# Minibinder variants against a 2Fe-2S cluster binding protein

The starting design was a 74-residue minibinder that laid one strand across the loops and a helix of its target, a 2Fe-2S iron-sulfur cluster binding domain-containing protein from Actinomycetes. Every structure and outcome here was predicted by a model, and none was measured.

Target sequence: MTFTVEETGRELVLDASGHATLMQVAVEADVPGIVGECGGEMTCGTCHVHVESTPAGYTAARSHDEEDMLEVVDAPAPGSRLACQLPVTPAVAGLRLRVPAPS

Starting design: QELFLRVDGEEGFLTVRDLPPGRAYAKVVVLMTRDNGRRWRPYRLWRVPRSAPRADLPFTFLRPPTRVRVEVRD

On that strand, the binder's fourth, R41 and P42 hydrogen-bonded to the backbone of target G33 and G45, respectively. Binder Y43 and R44 lay against target E37 and M42, while binder V29, P42, L45 and R73 gathered around target V72 in the helix. Salt bridges joined binder K27 to target E71, binder R47 to target D68, and binder R34 and R63 to target E37. This design served as the first lead.

Mutant 1. The predicted call for K27R with L62R was that binding stayed flat. On binder strand 3, arginine preserved the lysine's positive charge and its salt bridge to target E71. At binder loop position 62, contact slid from target E37 and C38 to C38 and G39, with no new salt bridge. Neither edit was kept.

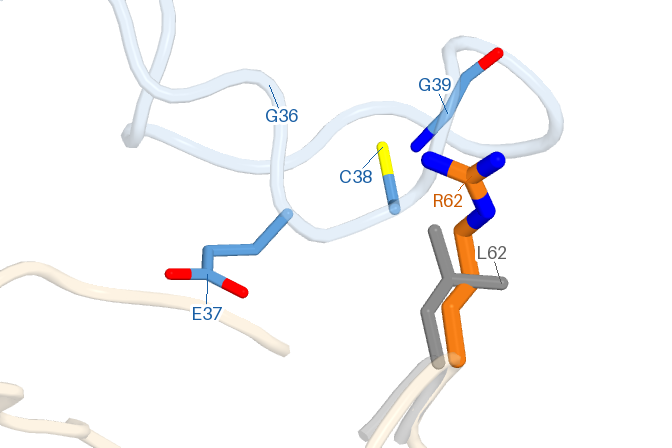
L62R beside target G36, E37, C38 and G39, with the old side chain gray, the new one orange and target residues blue. Throughout, dashed lines are the polar contacts of just the one model drawn; a bond that most other predictions lack is treated as absent in the text.

Mutant 2. As a variant of the current lead, R39V with R47S was predicted to bind about equally well. Valine in the binder loop met target P102, as arginine had. Serine on strand 4 gave up the salt bridge to target D68, and binder L45 lost touch with target V72. That bridge appeared dispensable, and the lead was unchanged.

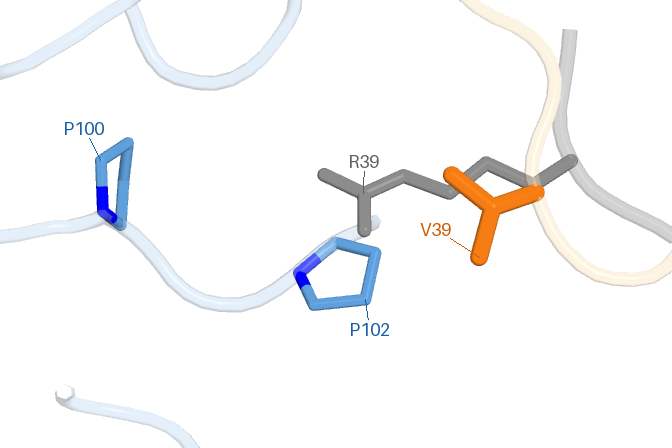
R39V beside target P100 and P102.

Mutant 3. Versus the current lead, the R44A and R63Q variant was predicted to be the weaker binder. Binder R44 had rested against target M42, which alanine only grazed, and glutamine at 63 could not keep the salt bridge to target E37. Lost packing, lost charge or both could have been responsible. The pair was dropped.

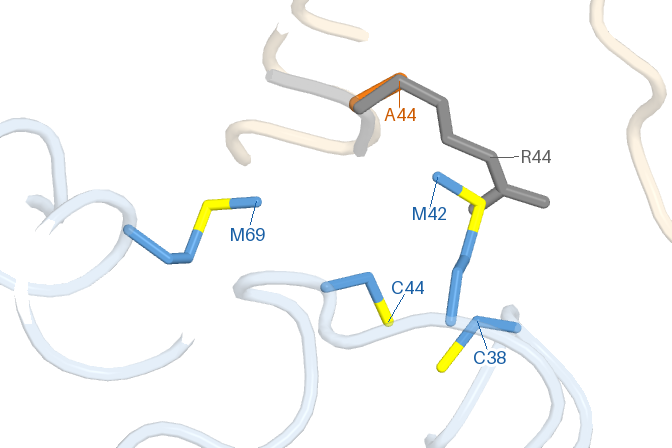
R44A beside target C38, M42, C44 and M69.

Mutant 4. Under R39I and R73I, modelled binding was essentially unaffected. The isoleucines kept the arginines' contacts, with target P102 from the binder loop and target V72 from strand 6, suggesting that neither contact needed a charge. Binder K27 added a salt bridge to target D68 without evident benefit. The current lead stayed.

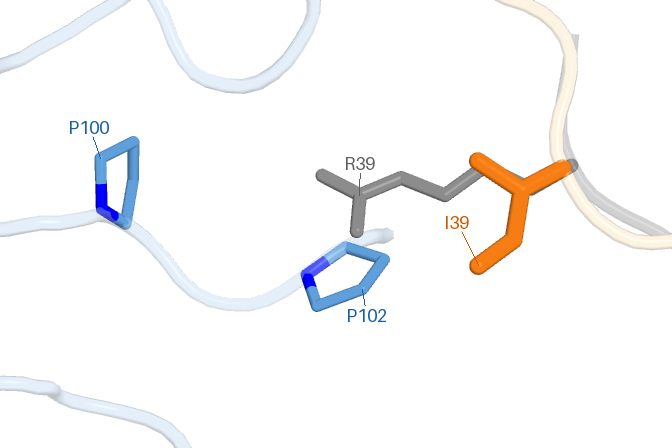
R39I beside target P100 and P102.

Mutant 5. For K27E with R73L, the computed call was that binding fell sharply. The binder could not be placed reliably, so no new contacts could be read. Binder K27 had paired with target E71, and an acid there would plausibly repel that acidic helix. Leucine near target V72 seemed less suspect, since isoleucine had been tolerated, but neither edit was isolated. Both were discarded.

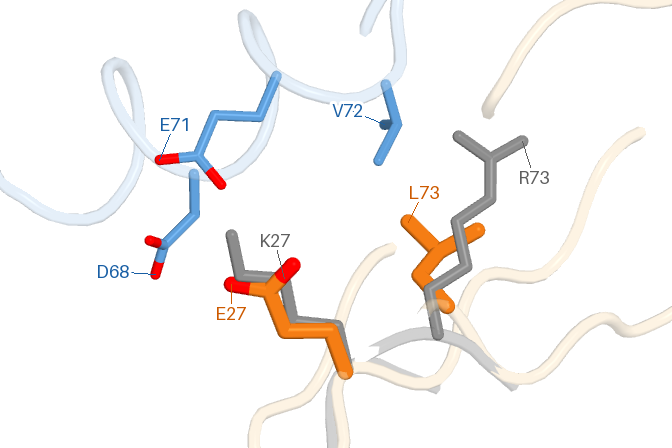
R73L and K27E laid onto the earlier design's pose, beside target D68, E71 and V72.

Mutant 6. With R39F and Y43A, the design was predicted to be a weaker binder than the current lead. Phenylalanine still reached target P102. Binder Y43 had covered target E37, C38 and C44, whereas alanine only brushed target T43 and C44, and binder R44 slipped off target M42. Because position 39 had accepted other hydrophobic residues, lost bulk at 43 seemed the likelier cause. Neither edit went forward.

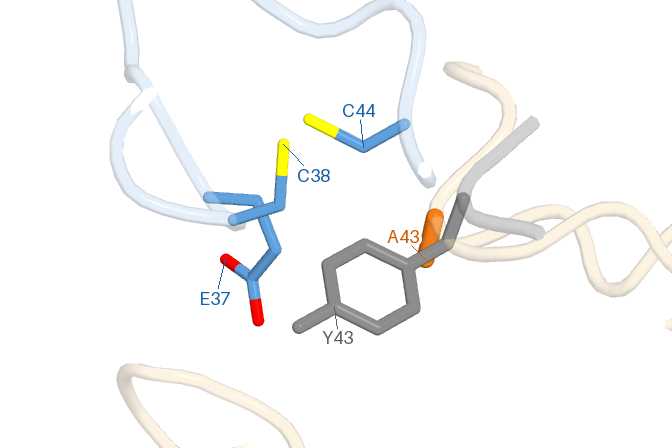
Y43A beside target E37, C38 and C44.

Mutant 7. Against the current lead, the M32Q and L62Y variant was expected to be about as good a binder. Glutamine on strand 3 added a hydrogen bond to target E37, which methionine had simply leaned on. Tyrosine at 62 left that glutamate and spread over target C38, G39 and E41. The new contacts brought no clear gain, and the edits were set aside.

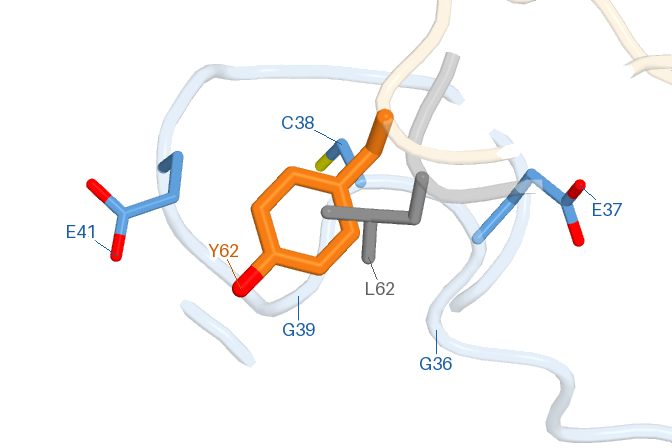
L62Y beside target E37, C38, G39 and E41.

Mutant 8. Under R34Y and Y43I, predicted binding was better. In the binder loop, Y34 exchanged a salt bridge to target E37 for a hydrogen bond and settled against target V35 and T46. The smaller I43 kept only target E37. Binder R39 also gained a salt bridge to target D74 and a hydrogen bond to the backbone of target P100. Broader loop contact may have outweighed the losses, though neither edit could be credited alone. This mutant became the current lead.

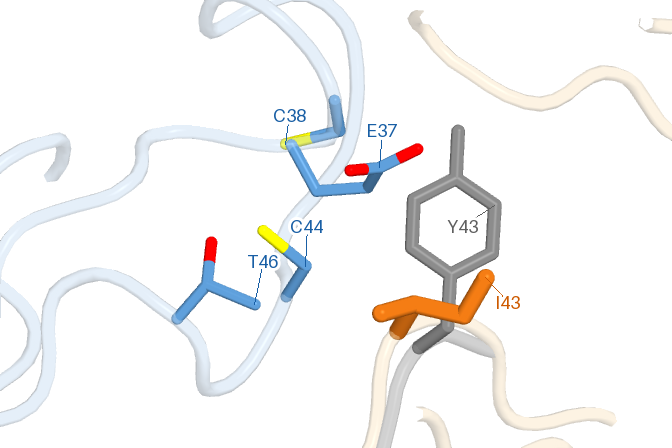
Y43I beside target E37, C38, C44 and T46.

Mutant 9. The call for R39I with L45D was a large drop in predicted binding. Isoleucine kept target P102 but lost the arginine's polar links to target D74, P100 and A101. Binder L45 had nestled against target D68, M69 and V72; aspartate lost the valine and put a negative charge near target D68. Both changes could have hurt, and neither was retained.

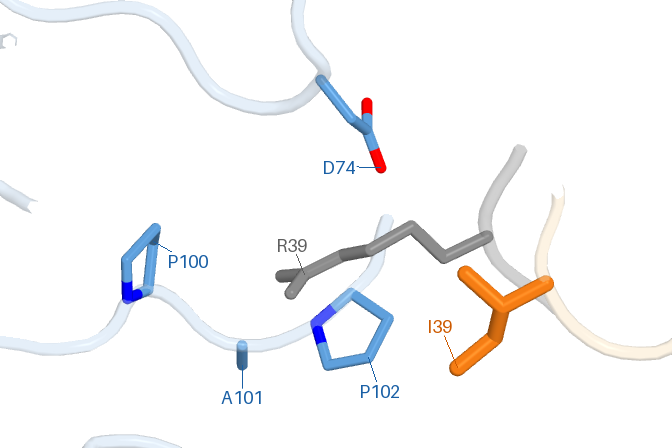
R39I beside target D74, P100, A101 and P102.

Mutant 10. As a variant of the current lead, R38W with I43Y was modelled as a far weaker binder. Tryptophan in the binder loop lost the salt bridge to target E7, and binder R39 let go of target D74. The restored tyrosine regained target C38 and C44. A disturbed loop, or a poor fit between binder Y43 and Y34, might have explained the drop. The lead held.

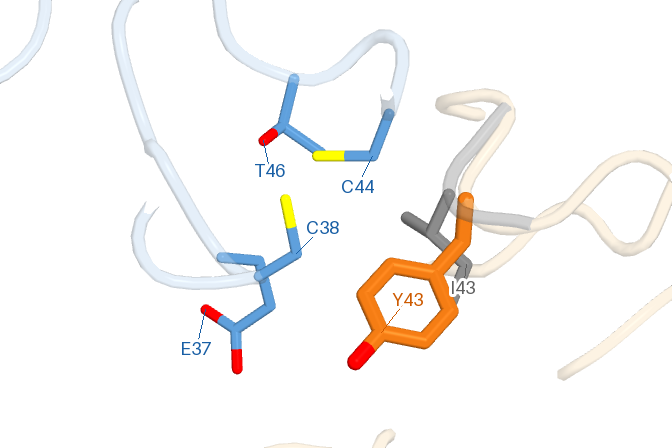
I43Y beside target E37, C38, C44 and T46.

Mutant 11. Versus the current lead, the D35I and L45F variant was predicted to be much the weaker binder. No dependable bound arrangement emerged, so contacts could not explain the result. Phenylalanine may have fitted the target helix less well than leucine. Binder D35 had only skimmed target P102, but it might have helped shape its own loop. Both edits were dropped.

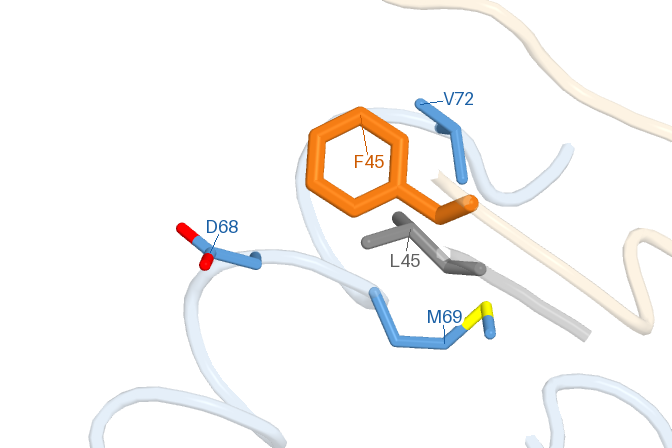
L45F beside target D68, M69 and V72.

Mutant 12. Under Y34V and D35V, computed binding was far worse. Binder V34 still met target V35 but lacked the tyrosine's contact with target T46 and its hydrogen bond to target E37. The second valine hardly reached the target. Further along the loop, binder R38 lost its bridge to target E7, and binder R39 lost contacts with target D74 and P100, suggesting that the whole loop was unsettled. The pair was not kept.

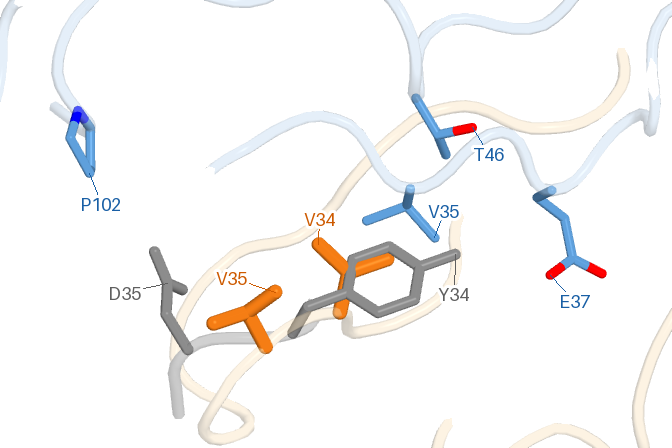
Y34V and D35V beside target V35, E37, T46 and P102.

Mutant 13. For P42I with F61W, the prediction was that binding went steeply down. The complex had no trustworthy geometry. Binder P42 had sat among target G45, M69, V72 and V73, where its compact ring may have suited a tight space. Binder F61 on strand 5 had scarcely met target E37, though a larger ring there could have disturbed the fold. The current lead remained.

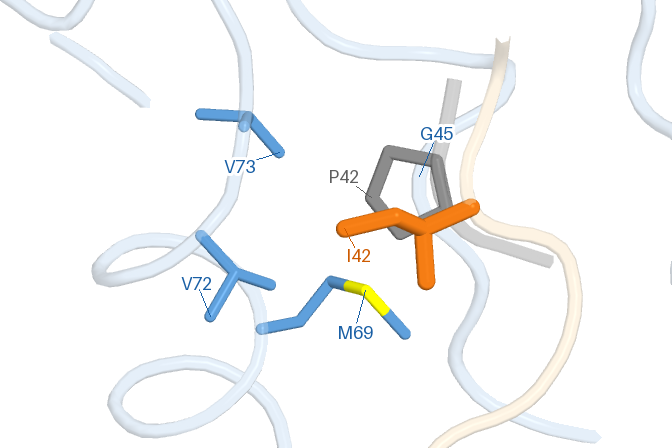
P42I beside target G45, M69, V72 and V73.

Mutant 14. Carrying R41Y and P42A, the design was predicted to be a much weaker binder than the current lead. The binder shifted on the target. Tyrosine met target V73 and D74, whereas arginine had bonded to the backbone of target G33 and T46. Alanine lost the proline's backbone hydrogen bond and hydrophobic contacts, and binder I43 moved onto target M69 and V72. This suggested that proline helped set the strand's position. The mutant was discarded.

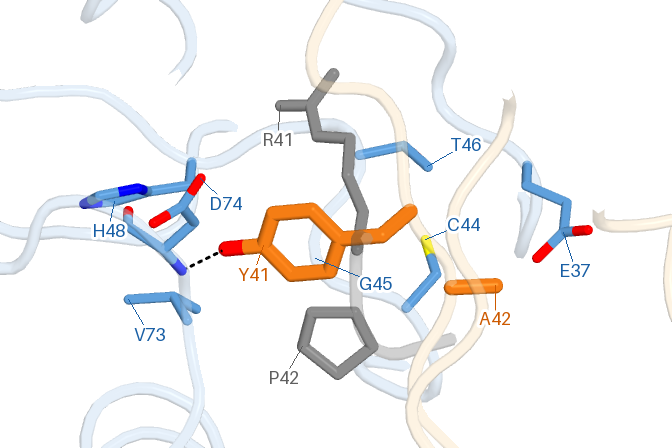
R41Y and P42A beside target E37, G45, T46, V73 and D74.

Mutant 15. Versus the current lead, the R41Y and R73W variant was predicted to be the stronger binder. With P42 in place, binder Y41 kept the hydrogen bond to the backbone of target G33 and lay against target V35 and T46. Binder Y34 released target E37 and T46, while binder R39 gained a salt bridge to target E7. Tryptophan replaced arginine against target V72. Either aromatic ring may have covered nonpolar surface better, and both went forward in the new lead.

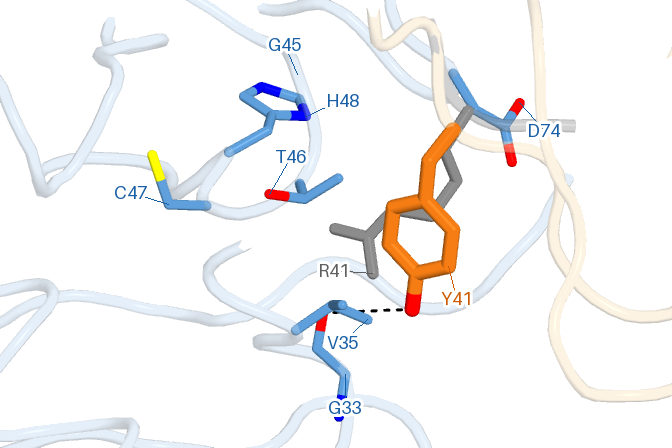
R41Y beside target G33, V35, G45, T46 and D74.

Mutant 16. Under K27H and L45A, modelled binding was much worse. Histidine made a hydrogen bond to target E71 in place of the salt bridge and touched target V72. Alanine barely reached target M69 and V72, which leucine had covered, and binder I43 lost target E37. Both edits plausibly loosened the hold on the target helix, and neither was kept.

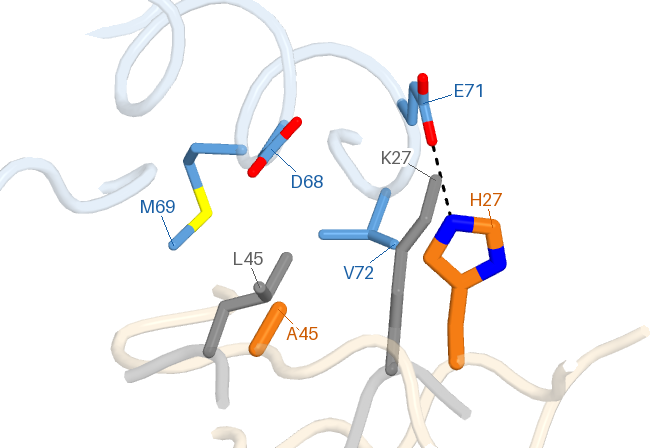
L45A and K27H beside target D68, M69, E71 and V72.

Mutant 17. The computed call for I43K with L45Y was that binding went down. Lysine formed a salt bridge with target E37, where isoleucine had offered only nonpolar contact. Tyrosine hydrogen-bonded to target D68 and kept target M69, but lost target V72. The new polar bonds may not have repaid the lost packing and the cost of shedding water. The lead was unchanged.

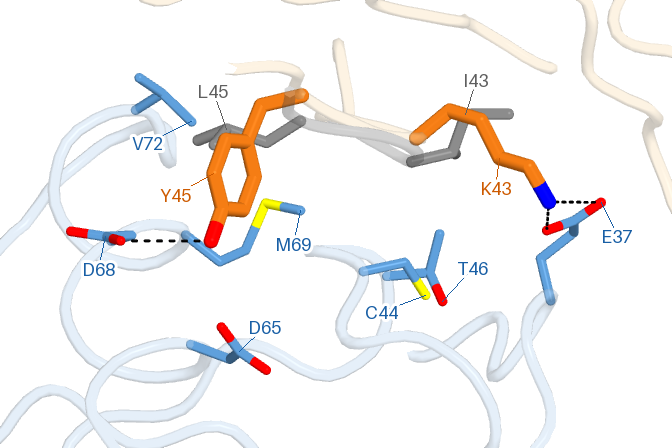
L45Y and I43K beside target E37, D68, M69 and V72.

Mutant 18. As a variant of the current lead, Y41T with L45E was predicted to bind far more weakly. Its placement on the target was too uncertain to show contacts. Threonine was probably too small to span target G33, V35 and T46 as tyrosine had, and glutamate would have brought a like charge toward target D68. Both edits were left behind.

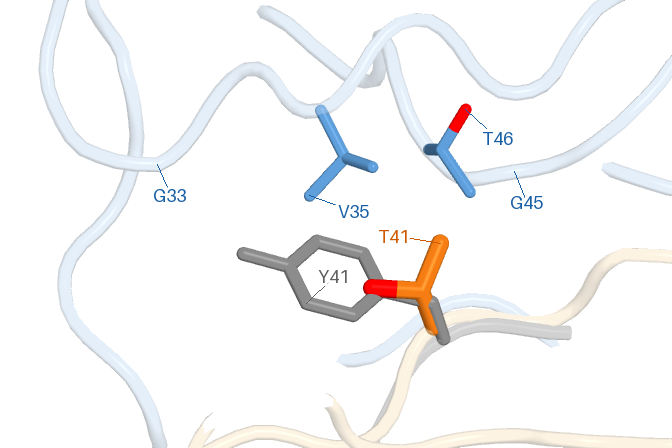
Y41T laid onto the earlier design's pose, beside target G33, V35, G45 and T46.

Mutant 19. Against the current lead, the L62G and R63N variant was expected to bind about equally well. Both binder loop positions kept their backbone hydrogen bonds to target E37. Asparagine also preserved contact with target V35 and added a hydrogen bond to target E37. Reliance on the backbone may explain why the side chains mattered little here. The current lead was retained.

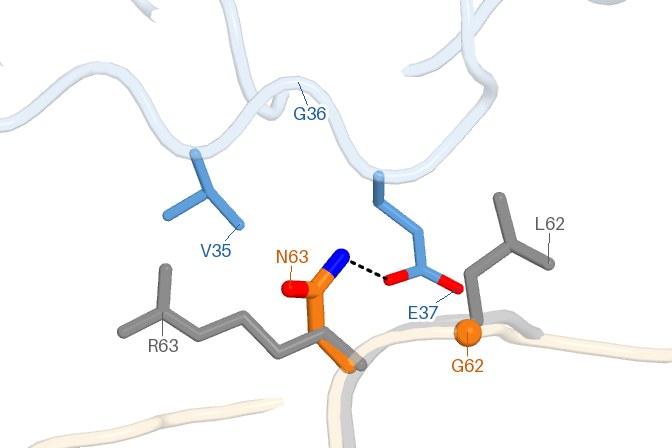
R63N and L62G beside target V35, G36 and E37.

The best design overall was mutant 15, carrying R34Y, R41Y, Y43I and R73W. It was predicted to bind far better than the start, and its interface was modelled with confidence.

Final design: QELFLRVDGEEGFLTVRDLPPGRAYAKVVVLMTYDNGRRWYPIRLWRVPRSAPRADLPFTFLRPPTRVRVEVWD

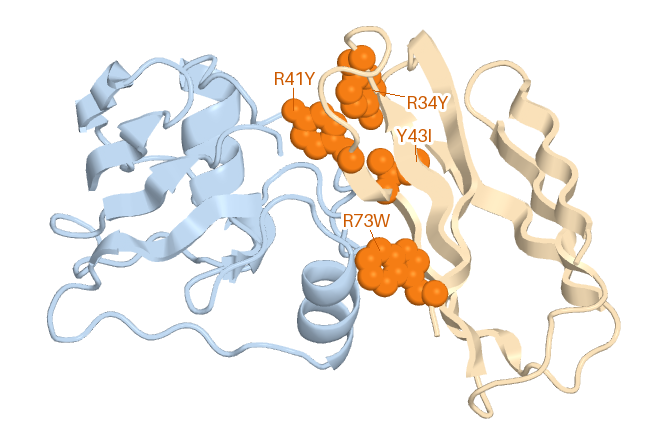
The final complex, with the target pale blue, the binder pale orange and the side chains that differ from the start as orange spheres.

The predictions favored an interface carried by binder strand 4: proline at 42 against target G45, M69, V72 and V73, and leucine at 45 against the target helix. They favored tyrosines at binder 34 and 41 over target V35, together with isoleucine at 43 beside target E37 and tryptophan at 73 on target V72. These edits arrived in pairs, so their separate contributions remained unresolved.

Around that core, the favored design set positive side chains against target acids, notably binder K27 near target E71 and the loop arginines at 38 and 39 near target E7. Binder positions 47 and 62 were forgiving, as was 63 in the final design. Although edits were never tested singly, the predictions argued against acids at binder 27 or 45, alanine at 43 or 44, bulky or branched hydrophobic replacements at 35 and 38, and every tested replacement of P42 or L45.